Client: The target is acyl-coenzyme A thioesterase THEM4 from Caulobacteraceae: MDNRVARCRGCQVGDRPCRFGADSFDAISPDEGVARVTCPADFDGGPEVAHGGWIAGLFDDVLGRFLTHGGVRSVTATLSVSFLMPVPVERPLVLRTRIVSREGRRITMAGTLRLEGETQDRATAEGVWVERRPDHFERHRAQMSGSASS

The starting minibinder is: RWPYYNYKLTITYDFDDDDDDGSYTATAVDENGEPAPDFFVEPIGNILIIFQRDPEGKISPVYIYLIH

Predicted complex (target, then binder):
Amino acid sequence: MDNRVARCRGCQVGDRPCRFGADSFDAISPDEGVARVTCPADFDGGPEVAHGGWIAGLFDDVLGRFLTHGGVRSVTATLSVSFLMPVPVERPLVLRTRIVSREGRRITMAGTLRLEGETQDRATAEGVWVERRPDHFERHRAQMSGSASS
Amino acid sequence: RWPYYNYKLTITYDFDDDDDDGSYTATAVDENGEPAPDFFVEPIGNILIIFQRDPEGKISPVYIYLIH
Repeated sequence: MDNRVARCRGCQVGDRPCRFGADSFDAISPDEGVARVTCPADFDGGPEVAHGGWIAGLFDDVLGRFLTHGGVRSVTATLSVSFLMPVPVERPLVLRTRIVSREGRRITMAGTLRLEGETQDRATAEGVWVERRPDHFERHRAQMSGSASS
Repeated sequence: RWPYYNYKLTITYDFDDDDDDGSYTATAVDENGEPAPDFFVEPIGNILIIFQRDPEGKISPVYIYLIH
């Protein structure tokens, strides 16, 4: 039932569609997701090749959104993007994301971006996301010290 | 050649304290490992602005929010 991941909100302005929004985004397993996306022509970084910042933003938003789907709110600690082949605008793309490892609040993730139907990577990403500390850590600590008696 | 041919972008968050108002640093290198001349990155708080110059010299930005 709930394999659909929430829409991308990377460039959110209210309820407007996200510029990094996926046509679909599905959790294949607890550790793997697949997003289908098309780079809008307005993000042409020229000519007819997606802006590199759009590609980087897509990876960051999709990988982070996959964690949110799994109940983890996070901040990006590191992101490394390798640009291997041109990514055309207005062509169907497939972004695969996976959780590589988890060590406490640090979650290592990887992603690949391909044209639909191709097996070669046009771009790849790897990075570390950290479960948010301020609100979550403060609430958890307060619960352990103040409300744990309840 | 197309923009960002074999470039690598690395973004790192420096956690100065526990309130999530630290800062990002970013580097972009070209296929030879040298600073990428057509790819500019400016972190401002938790927003990363990536500027790219196209082959005709047009510079355009993309904004990335790094909190999820």

Consultant: Every structure and outcome here is a computed view of the interface, not a laboratory measurement.

Client: Gain, loss or no change from Y7F in the binder?

Consultant: A predicted loss against the starting design, our reference. Binder Tyr7, in the first strand, makes a backbone hydrogen bond with target Phe83. Phenylalanine keeps it and adds packing there, but binder Trp2 leaves target Leu84, Met85 and Pro86. Why removing the hydroxyl should hurt is unclear.

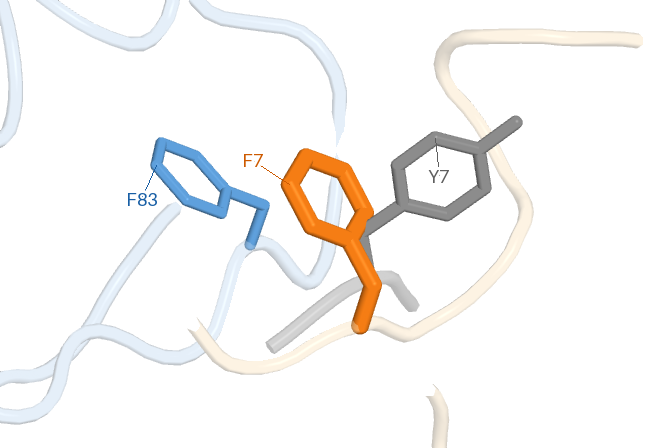
Y7F beside target Phe83, with the old side chain gray, the new one orange and target residues blue. In every panel, a dashed line is a polar contact in that particular model; some don't hold up in repeat predictions, and the text doesn't count them.

Client: How does Y13F compare with the reference?

Consultant: It probably underperforms. Binder Tyr13, further along that strand, rests against target Ala77 and pairs with its backbone. Phenylalanine does the same and also touches target Thr76, but packing is lost elsewhere, including binder Ile11 against target Leu79. This position may prefer a polar tip.

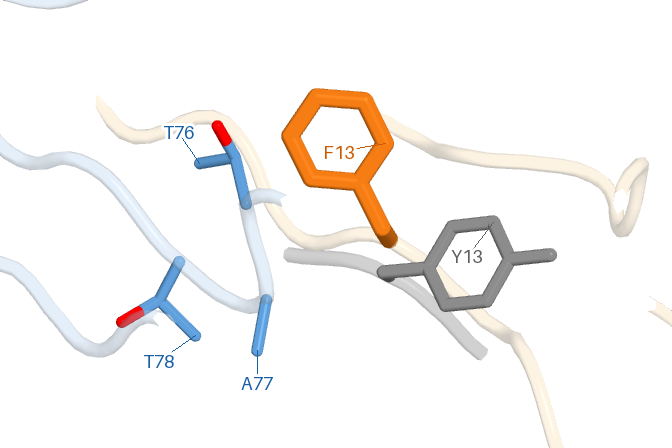
Y13F with target Thr76, Ala77 and Thr78.

Client: Is L66K an upgrade for binding?

Consultant: No, it's a large predicted downgrade. Leu66, in the binder's tail, lies against target Thr76 and pairs with its backbone. Lysine forms a salt bridge with target Asp60 and still hydrogen-bonds to Thr76, but gives up the packing and backbone pairing. The charge pair apparently cannot make up for them.

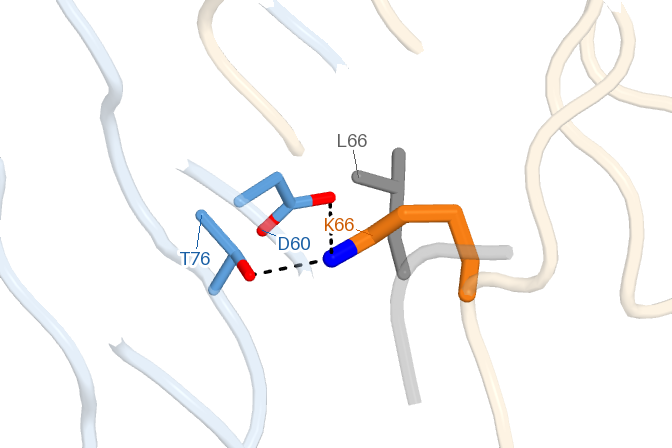
L66K with target Asp60 and Thr76.

Client: Does H68N bring a gain, a loss or no change?

Consultant: A large predicted loss. His68, the binder's last residue, hydrogen-bonds to target Asp60 and Thr76, sits against Asp60 and Gly64, and uses its backbone to hold Ser74 and Arg132. Asparagine keeps only the Thr76 bond. Its smaller amide probably cannot span the site as the ring does.

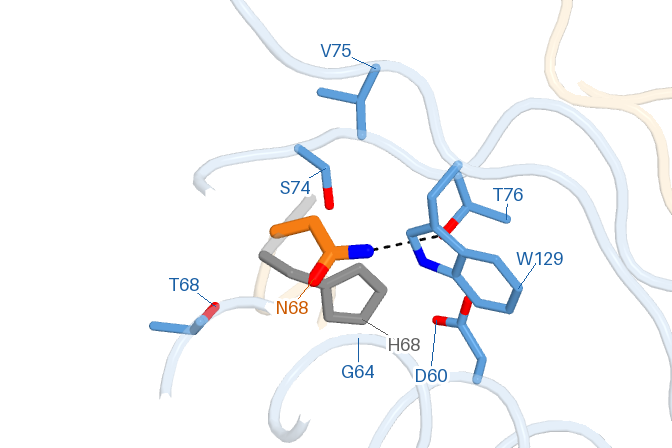
H68N among target Asp60, Gly64, Ser74 and Thr76.

Client: Evaluate Y4N against the reference.

Consultant: It probably falls short. Binder Tyr4 reaches from a loop into a largely nonpolar patch of target Val49, Ala50, Gly52, Ile55 and Phe83, and hydrogen-bonds to the Ala50 backbone. Asparagine makes no lasting contact, presumably being too short and polar for that surface.

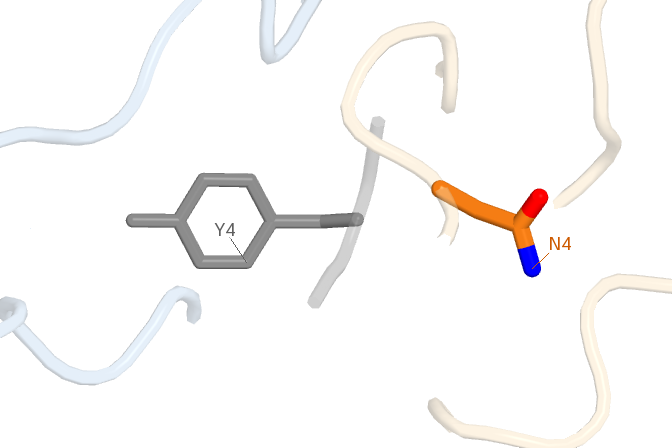
Y4N, with the old binder overlaid on the new pose and no target residue near enough to draw.

Client: Would Y13R be an upgrade?

Consultant: Yes, it's a predicted upgrade, and becomes the reference. Arginine preserves tyrosine's contacts with target Ala77 and extends the packing to Val75. Elsewhere, binder Asp18 gains a salt bridge with target Arg105, binder Leu9 meets target Phe83, and binder Trp2 trades target Leu84 through Pro86 for Gly46. Taken with Y13F, this suggests that position 13 suits a side chain with a nonpolar stem and a polar end.

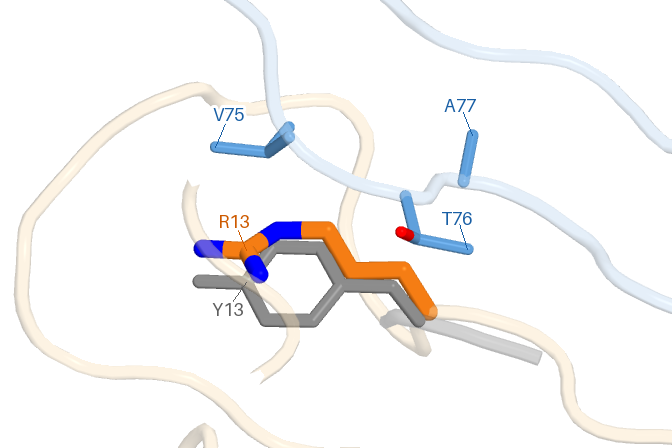
Y13R with target Val75, Thr76 and Ala77.

Client: Gain, loss or no change from P61S?

Consultant: A predicted gain, so the reference now carries Y13R and P61S. In the binder's fifth strand, both proline and serine only graze target His51. Binder Trp2 returns to target Leu84, Met85 and Pro86, while binder Asp18 loses its bridge to target Arg105. The local contacts don't explain the gain. Proline restricts the backbone and lacks an amide hydrogen, so serine may suit the strand better.

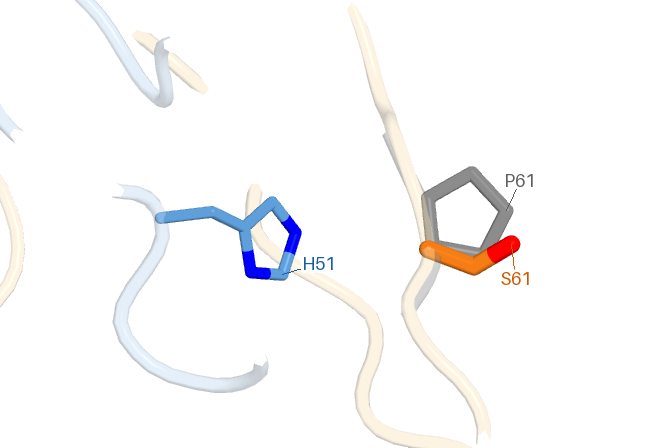
P61S beside target His51.

Client: How does Y63F fare against that reference?

Consultant: It probably does worse. Binder Tyr63, also in the fifth strand, hydrogen-bonds through its backbone to target Arg19, as does phenylalanine. Binder Trp2 gives up some packing and Tyr5 picks some up, but no direct contact reveals why the hydroxyl matters.

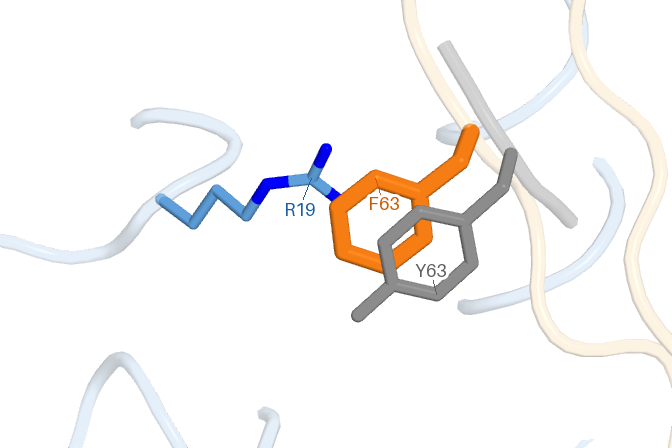
Y63F beside target Arg19.

Client: Is Y65F an upgrade?

Consultant: No, it's a steep predicted downgrade. Binder Tyr65, in the same strand, only brushes target Asp60, yet the phenylalanine design cannot be placed reliably on the target. The hydroxyl might support the binder's own structure, but there are no trustworthy new contacts to judge from.

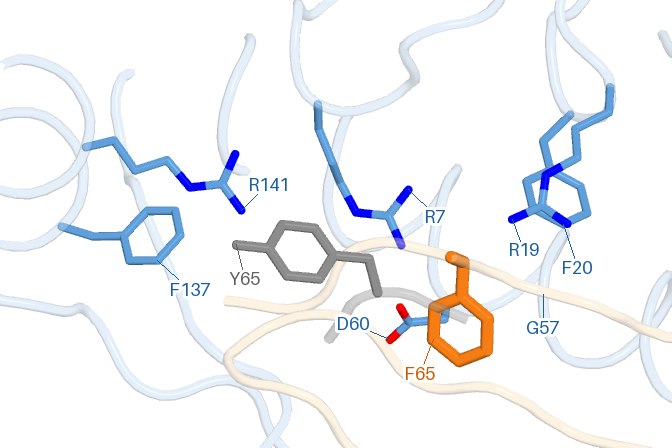
Y65F overlaid on the earlier design's pose, near target Arg19, Phe20, Gly57 and Asp60.

Client: Is I64H a gain, a loss or neither?

Consultant: A large predicted loss. Binder Ile64, in the fifth strand, fits against Ala56, Gly57 and Asp60 on a target helix. Histidine adds a hydrogen bond to Asp60 and reaches Asp61, but leaves Ala56. Binder Asp20 also loses target His136. A branched, nonpolar side chain seems better suited to this stretch of helix.

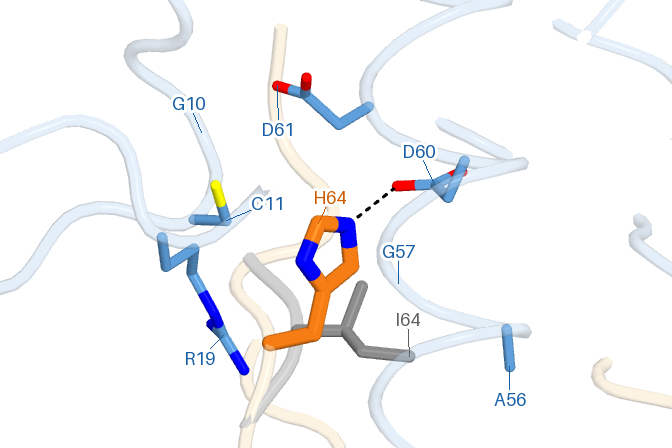
I64H with target Ala56, Gly57, Asp60 and Asp61.

Client: Evaluate how Y5V affects the binder.

Consultant: It probably matches the reference, and the replacement is not kept. Tyr5, in the binder's opening loop, hardly meets target Phe83. Valine settles against target Met85 and Pro86, while binder Trp2 loses target Leu84 and Met85. These neighbors may simply be trading contacts on one patch.

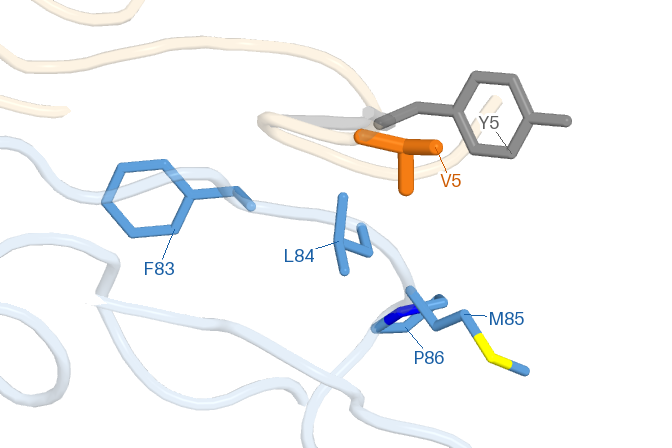
Y5V with target Phe83, Leu84, Met85 and Pro86.

Client: Is H68N an upgrade when made on the current reference?

Consultant: No, it's again a large predicted downgrade. Histidine's network here includes target Asp60, Gly64, Arg73, Ser74, Thr76 and Arg132. Asparagine merely skims target Ser74, Val75 and Arg132, and the binder shifts position. The preference for histidine holds in both backgrounds.

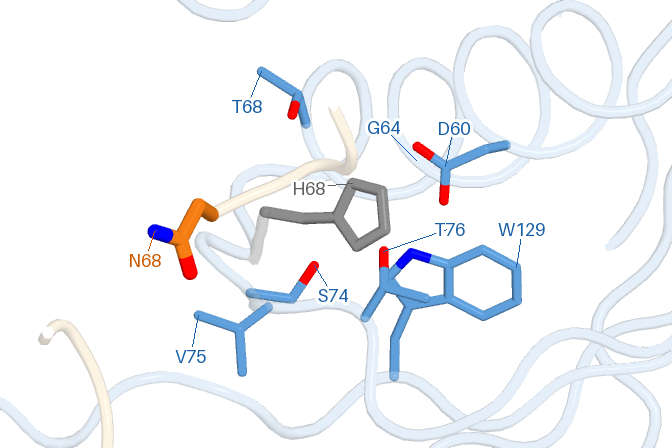
H68N with target Asp60, Gly64, Ser74, Val75 and Thr76.

Client: Gain, loss or no change from H68R?

Consultant: A predicted loss, though milder than with asparagine. Arginine engages target Asp60 through a salt bridge, packing and a hydrogen bond to its backbone, but drops histidine's other partners. Holding Asp60 may soften the loss, while histidine appears best shaped to link that helix to the target strand at Ser74 and Thr76.

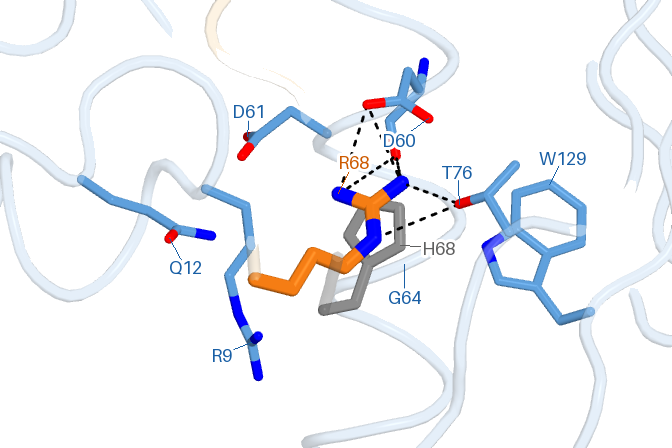
H68R near target Asp60, Asp61, Gly64 and Thr76.

Client: How does I11M compare with the reference?

Consultant: It probably underperforms by a wide margin. Binder Ile11, in the first strand, pairs with the backbone of target Leu79 and leans against that residue. Methionine retains both contacts, but the binder moves, and its Trp2 and Tyr4 lose some packing. Isoleucine's branching near the backbone may steady the strand in a way that longer, flexible methionine cannot.

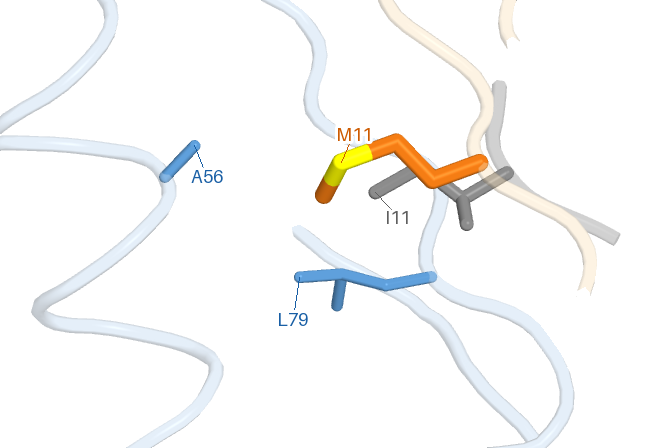
I11M with target Ala56 and Leu79.

Client: Would T12N be an upgrade?

Consultant: No, a severe downgrade is predicted. Binder Thr12, in the same strand, has only glancing contact with target Ala77 and Thr78, and asparagine yields no dependable arrangement of the complex. Contacts don't explain this, though threonine generally favors strands more than asparagine does.

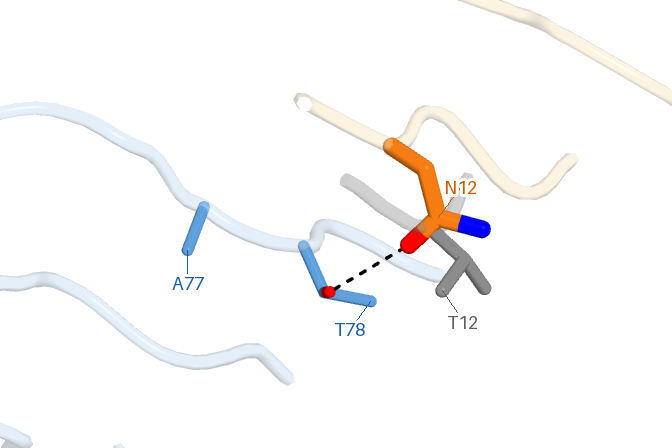
T12N with target Ala77 and Thr78.

Client: Gain, loss or no change from S61H?

Consultant: A large predicted loss. Histidine, like serine, scarcely touches target His51, while farther off, binder Tyr4 loses target Ile55 and binder Trp2 loses target Leu84 and Met85. Since serine beats both proline and histidine, this strand position may need a small residue with an unrestricted backbone.

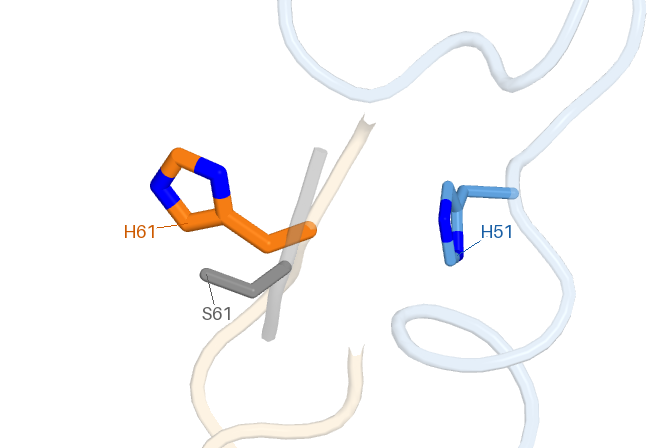
S61H beside target His51.

Client: Evaluate L66M against the reference.

Consultant: It probably underperforms. Methionine keeps leucine's packing and backbone pairing with target Thr76 and also reaches Asp60, but binder Tyr4 loses its hydrogen bond to target Ala50, and binder Trp2 loses some packing. The penalty is smaller than lysine's was, suggesting that both nonpolar character and leucine's shape count.

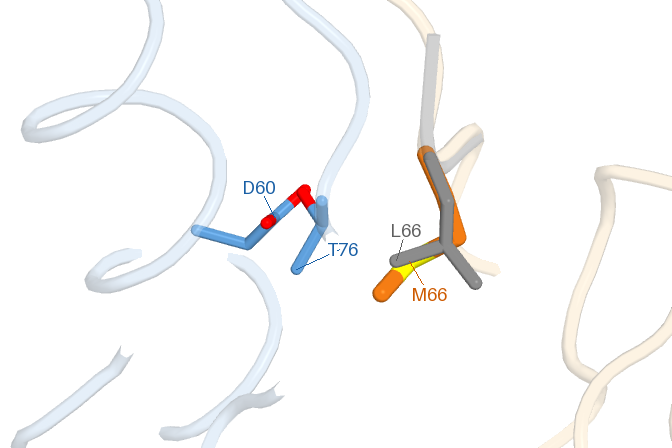
L66M with target Asp60 and Thr76.

Client: Which design is best overall?

Consultant: The one carrying Y13R and P61S. It is predicted to be far better than the start, with a confidently modelled interface. Its sequence is: RWPYYNYKLTITRDFDDDDDDGSYTATAVDENGEPAPDFFVEPIGNILIIFQRDPEGKISSVYIYLIH

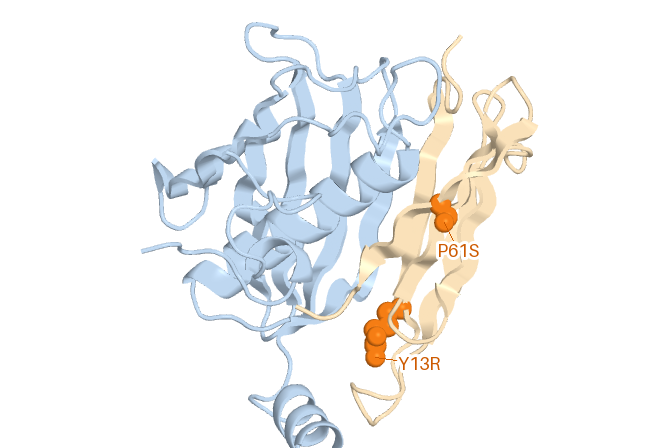
The whole final complex, with the target pale blue, the binder pale orange and the Y13R and P61S side chains as orange spheres.

Client: What does this target want from a binder?

Consultant: The predictions favor a strand laid alongside the target's own, with binder Asn6, Tyr7, Leu9, Ile11 and Arg13 making backbone bonds along target Phe83, Val81, Leu79 and Ala77. That strand does best with branched residues at 11 and 12, and a long, polar-tipped one at 13.

They also favor a large aromatic at binder position 4 for the patch around target Ile55 and Phe83, and nonpolar Val62 and Ile64 from the binder against the target helix, though Val62 is untested. In the tail, binder Leu66 holds target Thr76, while binder His68 ties target Asp60 to that same strand. Binder position 61 prefers small serine.

They disfavor trading nonpolar packing for a polar contact with target Asp60, substituting methionine at binder positions 11 or 66, and swapping the binder's tyrosines at 7, 13, 63 or 65 for phenylalanine. Light contact doesn't make a position free to change: binder position 5 tolerates valine, but replacements at 12, 61 and 65 can carry heavy predicted costs.